Biochemist: This site mixes greasy side chains with charged groups and exposed backbone, so a binder has to cover the grease without stranding polar atoms. The target is a PEP-CTERM putative exosortase interaction domain-containing protein from Burkholderiales, possibly just one domain of it, and the design is a 65-residue minibinder.

Target: MNSIKTLMRATAVAALLASGAAAQAADLNLAPGSVSTLPGAAFSLDVTGSSFAGAIIGGGFGLSYNPALLRLDALVLDTTTWPDPARNAGLHDPATGSVSGVFFNSNAAVLPTGNFHVARLDFTALGAGSSNVQLMPSAGLVWANDLAEEVAVGYGLAHINAVPEPGTWGLMAAGLAAVALRRRPRRGA

Starting binder: SEEIEIVKAKLKIVDEMFREVSADKGELTFGSDEDVEEAEKRNEAIIELWQEELKLVKELKKLEA

Predicted complex (target, then binder):
């Protein structure tokens, strides 16, 4: 009897969320969604949640990247947003360009909901080329709300484009040399 | 009730096991340098503890309803 009433209340809450959810679905994203950079340059991506309808007690993810073009230097979990020490930065395989088993949990008085930060990823572009950093679910690490119900999450990507400078540094050097050879201006008077 | 306190005690044990398995010192970035076998065991343990925690949270919510 009480279990049926609990299920009915949980069902009613889920139905209300489903009615409101016609607006949006929960996603895990990378920000920025695209990066233009130089070979050899370091850059960062933030792992962020969006449109989560309920209070979230924990979750997980993995990622993949092209290890011929990118090096993952660090994965830093946001322990302010996810303060529970039950956490895992995951298993990084740099030969395949993958991370699995990233896990984070919150036992804070204020549980993350809606939009939130999860982690920072620090990369170095190893050479010229275009590739993606792709987020993915990690097997067995479901996202759960504060009723311990599984939350469906979509997983995004970021486009990384490392392009050699079109000789801008060389053009600047050539331009400075040309100016020096033709004139001797010092002051803007 | 006694049932609620038993579930809460089990959750506390699961939390303690999480902390022991996680072994993080507040620096949460790990590169690829750790022993792969040890990292795989930690990943498997975390999956099992997470599943148990969710099961216990569901049970607690049912008992408190």
């Amino acid at each position: 009897m009480n279990s049926i009433k609990t299920l009915m209340r949980a069902t009613a809450v889920a139905a209300l969320l489903a009615s409101g959810a016609a607006a949006q679905a929960a996603d895990l994203n990378l920000a920025p969604g695209s990066v233009s950079t130089l070979p050899g340059a370091a850059f960062s991506l933030d792992v962020t949640g969006s449109s989560f309808a309920g209070a979230i007690i924990g979750g997980g993810f993995g990622l993949s990247y092209n290890p011929a073009l990118l090096r993952l230097d660090a994965l830093v979990l946001d322990t302010t947003t996810w303060p529970d020490p039950a956490r895992n930065a995951g298993l990084h395989d740099p030969a395949t360009g993958s991370v699995s088993g990233v896990f984070f949990n919150s036992n804070a008085a204020v549980l993350p909901t809606g939009n939130f930060h999860v982690a920072r990823l620090d990369f170095t572009a190893l050479g010229a080329g275009s590739s993606n950093v792709q987020l993915m679910p990690s097997a067995g690490l479901v996202w759960a709300n504060d009723l311990a119900e599984e939350v469906a999450v979509g997983y995004g990507l970021a486009h990384i484009n490392a392009v050699p400078e079109p000789g801008t540094w060389g053009l600047m050097a050539a331009g400075l040399a040309a100016v020096a050879l033709r004139r001797r201006p010092r002051r803007g008077a | 009730s006694e049932e609620i306190e038993i579930v809460k005690a089990k959750l506390k044990i699961v939390d303690e096991m999480f902390r022991e398995v996680s072994a993080d010192k507040g620096e949460l970035t790990f590169g690829s340098d750790e022993d792969v076998e040890e990292a795989e065991k930690r990943n498997e343990a975390i999956i099992e503890l997470w599943q148990e925690e969710l099961k216990l949270v569901k049970e607690l919510k049912k008992l408190e309803a």

Structural biologist: Every structure and binding change here is computed, and none is measured. Each step makes substitutions in the best design so far and is compared with it.

Biochemist: What happens with R42E and E53R, both in the binder's second helix?

Structural biologist: Computed binding goes down. R42 hydrogen-bonds to the target's N88, whereas glutamate finds no steady partner. Position 53 only grazes the target either way. The binder's S22 and N43 also lose hydrogen bonds to the target backbone, so the cost may be spread out. We keep the starting design.

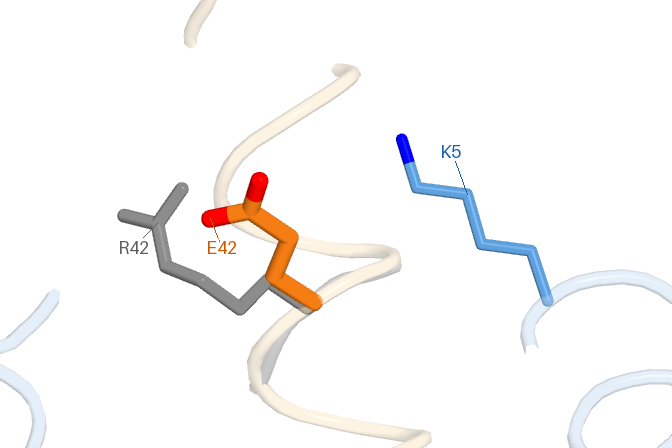
R42E is shown with the target's K5, with the old side chain gray, the new one orange and target residues blue. Here and below, any dashes link polar atoms that lie close in one sampled model; only those that persist from model to model count as bonds in the text.

Biochemist: And R19L in the first helix, with L28V in the binder's strand?

Structural biologist: Predicted binding is unchanged. Leucine rests on the target's P85 as arginine does, and valine, like the leucine it replaces, only brushes the target's L75 and A89. The pair is not carried forward.

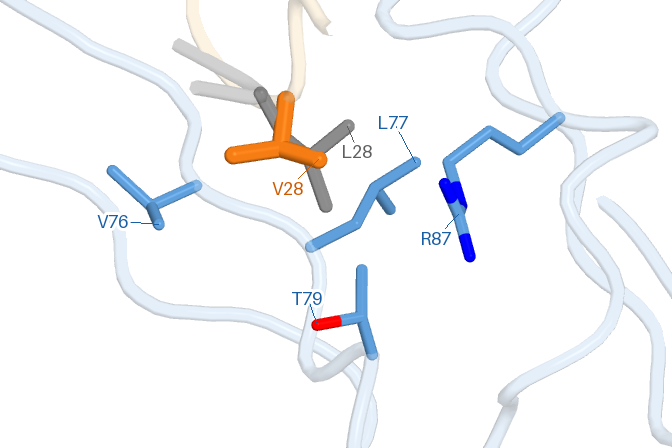
L28V is shown with the target's V76, L77, T79 and R87.

Biochemist: What about D24A, in a loop, with L28F?

Structural biologist: The calculation has no real preference. The phenylalanine lies against the target's L72, L75, A89, H92 and V99 and pairs its backbone with L75. Position 24 goes from grazing the target's R87 to bonding with it through the binder backbone. Those added contacts bring no predicted gain, and the starting design stays.

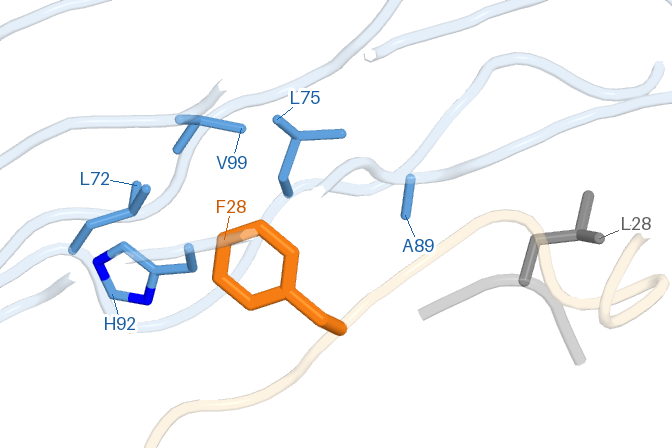
L28F is shown with the target's L72, L75, A89, H92 and V99.

Biochemist: How do I47F and V57N fare in the second helix?

Structural biologist: They come out behind in the prediction and are dropped. I47 covers the target's G140 and L141, but phenylalanine keeps only G140. V57 sits against the target's A148, which asparagine hardly reaches. Both give up nonpolar contact, so either could be responsible.

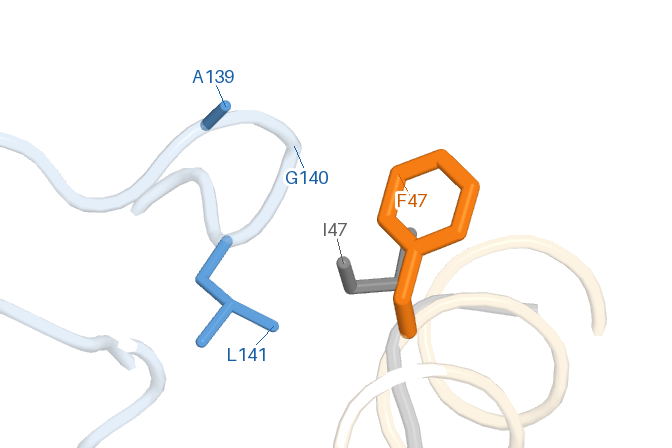
I47F is shown with the target's A139, G140 and L141.

Biochemist: And I46V with L54R, along the same helix?

Structural biologist: That pair is predicted to be harmless, though no improvement, so it is not kept. Valine preserves the packing of I46 on the target's N88 and F103. Arginine holds on to the target's A144 and trades A148 for V142, perhaps because its long carbon stem can stand in for leucine.

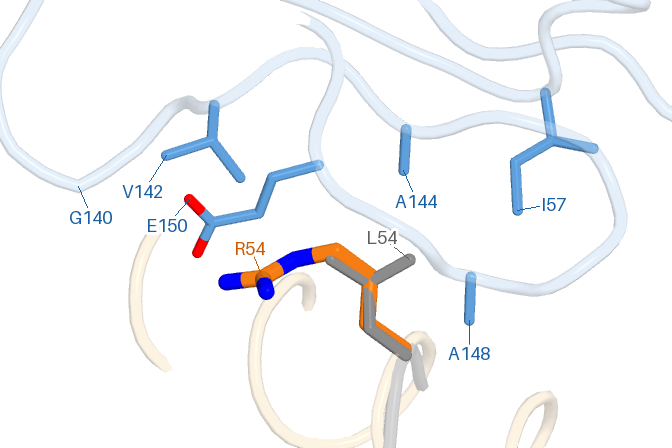
L54R is shown with the target's V142, A144 and A148.

Biochemist: What comes of T29I in the strand and N43V in the second helix?

Structural biologist: Computed binding stays level, and nothing is adopted. Position 29 only skims the target with either side chain. N43 hydrogen-bonds to the target's N88 and the backbone of S100, while valine simply leans on G101. Those bonds appear dispensable, at least when some packing replaces them.

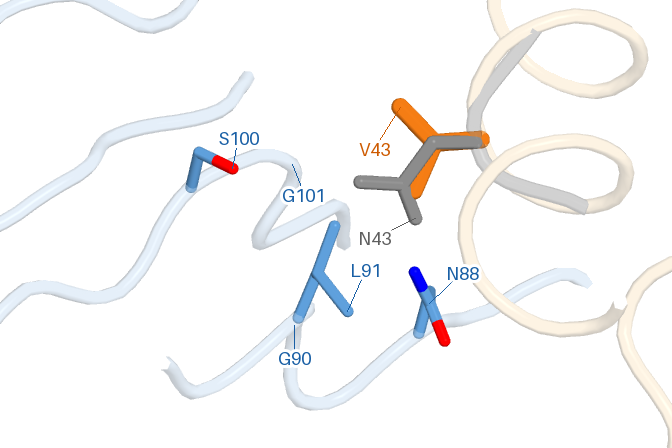
N43V is shown with the target's N88, S100 and G101.

Biochemist: What about R42A and K58I?

Structural biologist: They are strongly disfavored by the calculation, and the binder can no longer be placed with confidence. R42 supplies a hydrogen bond to the target's N88, and K58 lies against its A148. Alanine cannot make that bond and isoleucine is stiffer than lysine, but I cannot apportion the damage. Both are discarded.

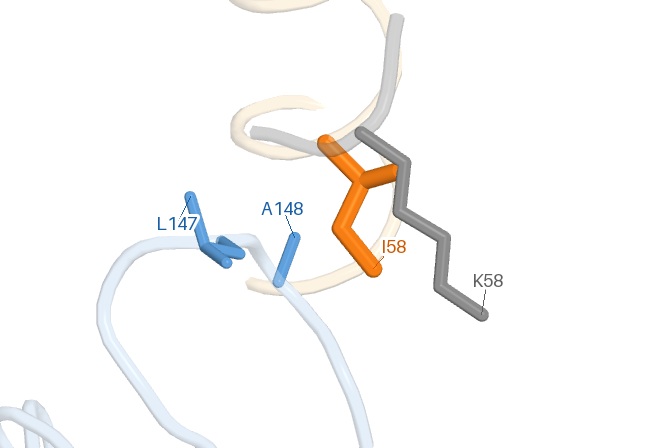
K58I is shown with the target's L147 and A148.

Biochemist: And L28M with L54I?

Structural biologist: Predicted binding is about the same. Methionine turns a glancing contact into packing on the target's L75 and H92, with a backbone hydrogen bond to L75. Isoleucine keeps the target's A144 but loses A148. A gain and a loss might cancel, or neither may matter much. The starting design stands.

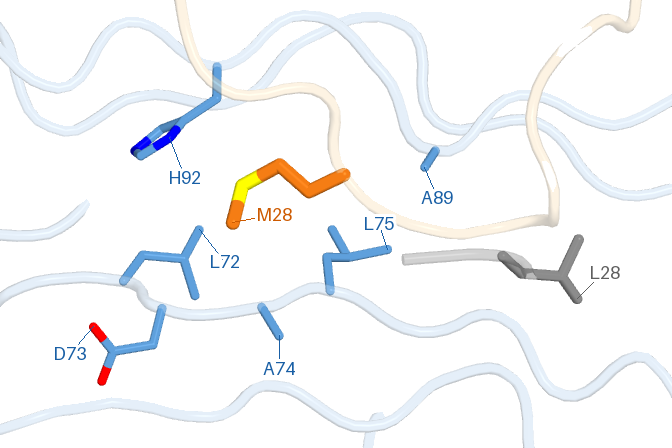
L28M is shown with the target's L75, H92 and neighboring residues.

Biochemist: What do F18Y, in the first helix, and L28Y do?

Structural biologist: Computed binding goes up, making this the best design so far. Y18 covers the target's A86 and F103 just as phenylalanine does. Y28 improves on leucine's light touch, resting on the target's H92 and pairing its backbone with L75, while the binder's E53 gains a hydrogen bond to the target's N105. However, the step with methionine at 28 shows both bonds without benefit, so the contacts do not fully explain the gain, and neither tyrosine can be credited alone.

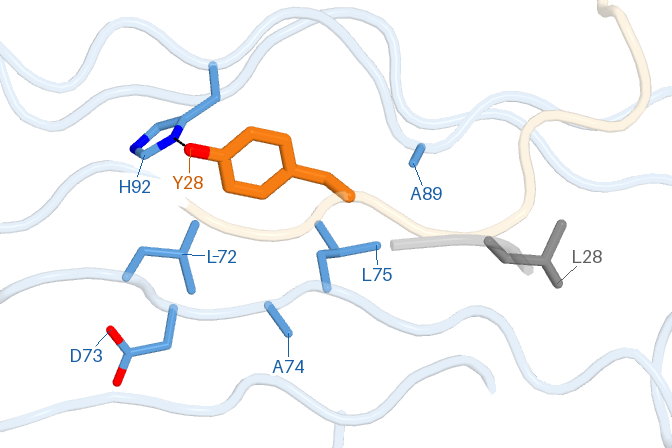
L28Y is shown with the target's L72, A74, L75 and H92.

Biochemist: From that design, what about F30Y, in the loop after the strand, with L54R?

Structural biologist: Predicted binding is sharply reduced, leaving no trustworthy pose, and we drop the pair. F30 lies against the target's R71 and D73 and pairs its backbone with D73. Since L54R is tolerated in an earlier step, suspicion falls on the tyrosine, whose hydroxyl may not fit. That is an inference, because the background differs.

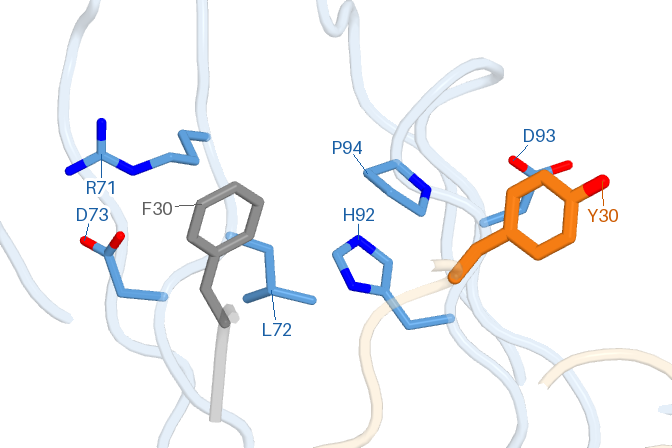
F30Y is laid onto the earlier pose beside the target's R71, D73 and P94.

Biochemist: How about S22Y in the first helix and A39V in the second?

Structural biologist: The combination is predicted to be harmful and is set aside. Tyrosine retains serine's hydrogen bond to the target's R87 backbone and adds packing from A86 to N88, while valine touches the target's L91 as alanine does. Elsewhere, the binder's E27 leaves the target's V76 for a salt bridge with R87, and the binder's N43 loses its bond to S100. The extra bulk may be shifting the fit.

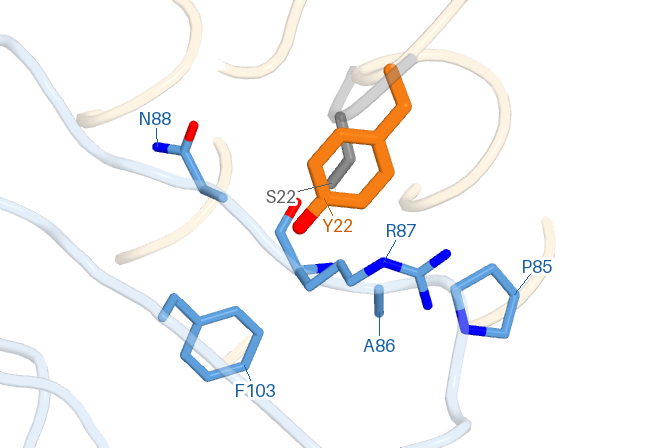
S22Y is shown with the target's A86, R87 and N88.

Biochemist: And Y18V with G26W, in the loop before the strand?

Structural biologist: This variant comes out behind in the prediction, so it is not kept. Valine reaches the target's A86 but no longer F103. G26 pairs its backbone with the target's L77, whereas tryptophan loses that bond and settles among L72, A74, L75, A89 and H92. The new packing seems not to repay what the two positions give up.

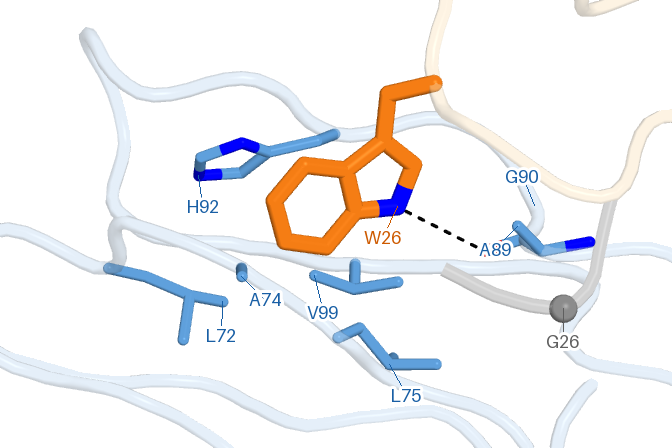
G26W is shown with the target's L72, A74, L75, A89 and H92.

Biochemist: What happens with W50L and E53N in the second helix?

Structural biologist: Computed binding goes down steeply, and no reliable arrangement emerges. W50 spans the target's I57, G58, F103, L141 and A144 and hydrogen-bonds to the V142 backbone. Leucine has neither that breadth nor a side-chain donor, so it is the likelier cause, although E53 also bonds to the target's N105. Neither substitution is retained.

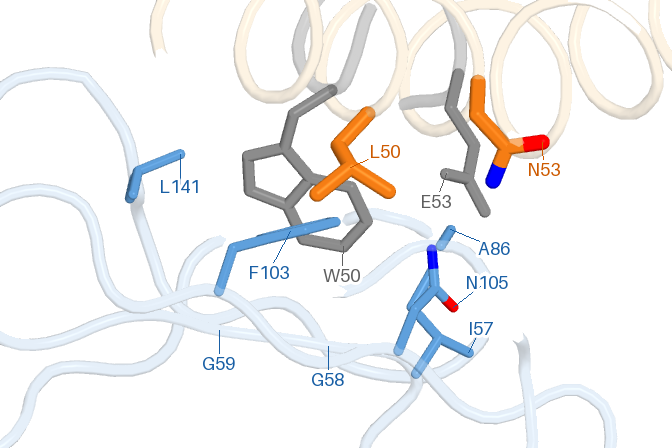
W50L and E53N are laid onto the earlier pose beside the target's I57, F103, N105 and L141.

Biochemist: What about R42S and K58L?

Structural biologist: They fall far behind in the prediction, again without a credible pose, and are discarded. Serine is probably too short to copy the bond from R42 to the target's N88, and leucine replaces the lysine lying on its A148. Both steps that remove these two positive charges together do badly, but neither separates their roles.

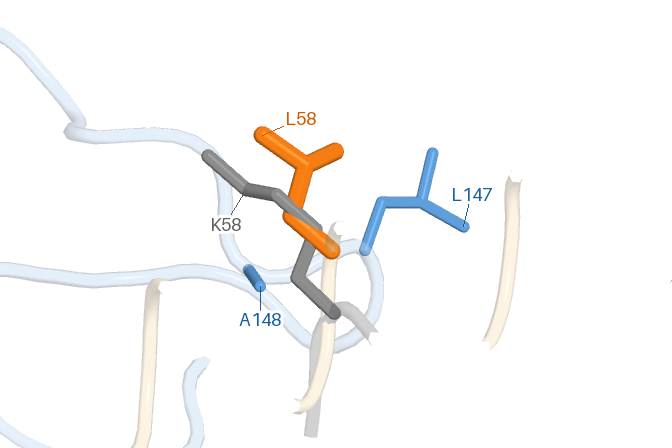
K58L is shown with the target's L147 and A148.

Biochemist: And Y18L with S22T, a turn apart in the first helix?

Structural biologist: Predicted binding is improved, and this becomes the best design so far. Leucine keeps both the target's A86 and F103, so an aromatic ring seems unnecessary. Threonine exchanges serine's hydrogen bond for packing on the target's A86 and R87. The binder's R19 gains a salt bridge to the target's D84, its D15 no longer sits close to that like charge, and its K25 pairs backbones with R87. A better seating on this target loop may explain the gain, despite E53 losing its bond to N105.

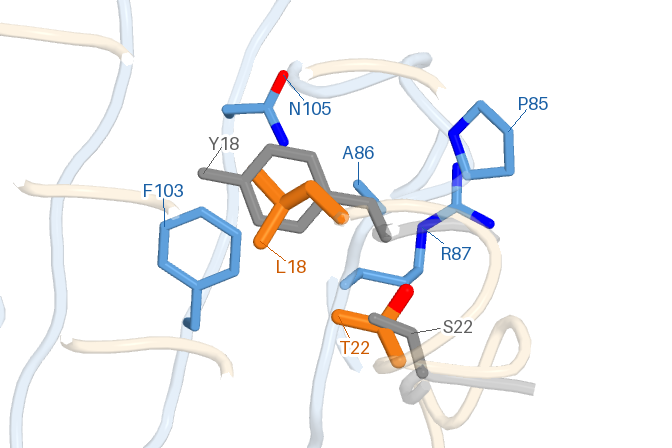
S22T and Y18L are shown with the target's A86, R87 and F103.

Biochemist: How do D15R and V57I, one in each helix, compare with that?

Structural biologist: They are neither favored nor disfavored by the calculation. Arginine reaches the target's N107 with a hydrogen bond where aspartate has no steady contact, and isoleucine sits on the target's A148 as valine does. We keep neither.

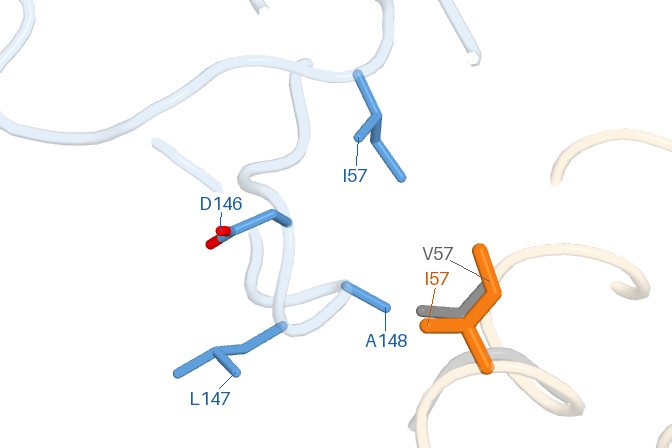
V57I is shown with the target's I57, L147 and A148.

Biochemist: And R19T with E40W?

Structural biologist: Computed binding holds steady, so the design stays as it is. Threonine gives up the salt bridge to the target's D84 and only brushes P85 and A86. Tryptophan lies on the target's L91, as glutamate does. The salt bridge may be worth little, unless the larger ring compensates.

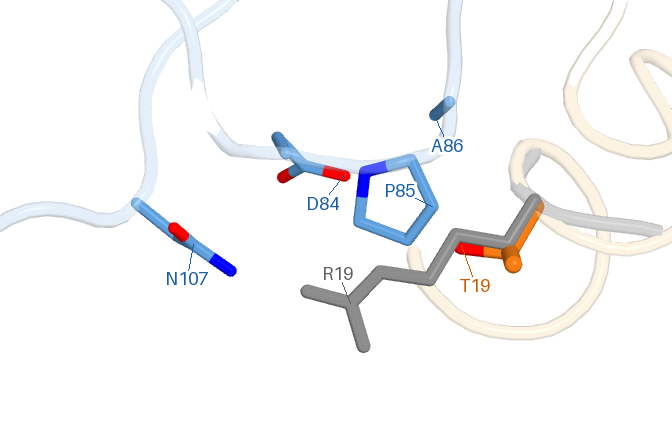
R19T is shown with the target's D84, P85 and A86.

Biochemist: What about R19V with A39E?

Structural biologist: Predicted binding is unchanged, and the pair is not adopted. Valine packs on the target's P85 and A86 without the salt bridge, and position 39 stays marginal. The binder's R42 and N43 both lose their hydrogen bonds to the target's N88, so that bond alone is unlikely to explain the earlier losses involving R42.

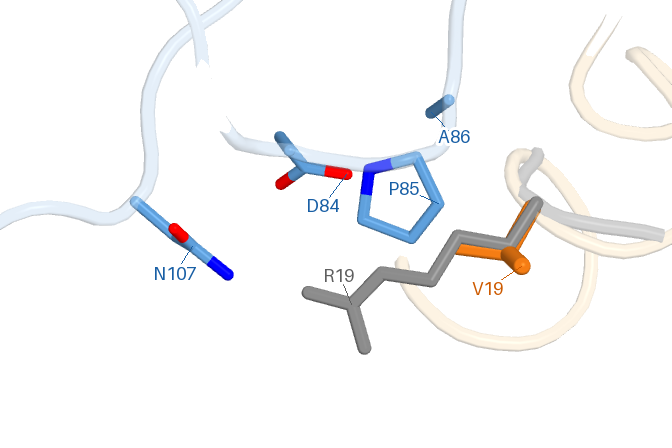
R19V is shown with the target's D84, P85 and A86.

Biochemist: Which design is best overall?

Structural biologist: The one carrying F18L, S22T and L28Y relative to the start. It comes out far ahead in the prediction, with a confidently modelled interface.

Final binder: SEEIEIVKAKLKIVDEMLREVTADKGEYTFGSDEDVEEAEKRNEAIIELWQEELKLVKELKKLEA

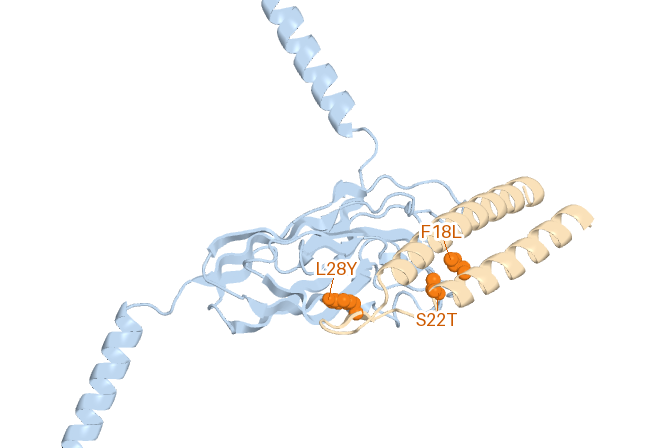
The final complex shows the target in pale blue and the binder in pale orange, with the side chains that differ from the start as orange spheres.

Biochemist: So what does this target want from a binder?

Structural biologist: The predictions favor a broad nonpolar face beside a stretch of backbone pairing, though paired substitutions leave individual roles uncertain. In the second helix, that means tryptophan at 50 over the target's F103 and L141, with aliphatic side chains at 46, 47 and 57. In the first helix, they favor leucine at 18, long enough to reach the target's F103, together with a compact threonine at 22. Between the helices, they favor glycine at 26, tyrosine at 28 and phenylalanine at 30, pairing backbones with the target's L77, L75 and D73. Binder positions 19, 43 and 54 look more forgiving.

The calculations argue against shrinking W50, adding a hydroxyl to F30, putting large rings at 22, 26 or 47, and replacing R42 and K58 together. Extra contacts alone often leave predicted binding level or lower, so it seems more useful to preserve the existing packing and backbone pairing than to add bulk.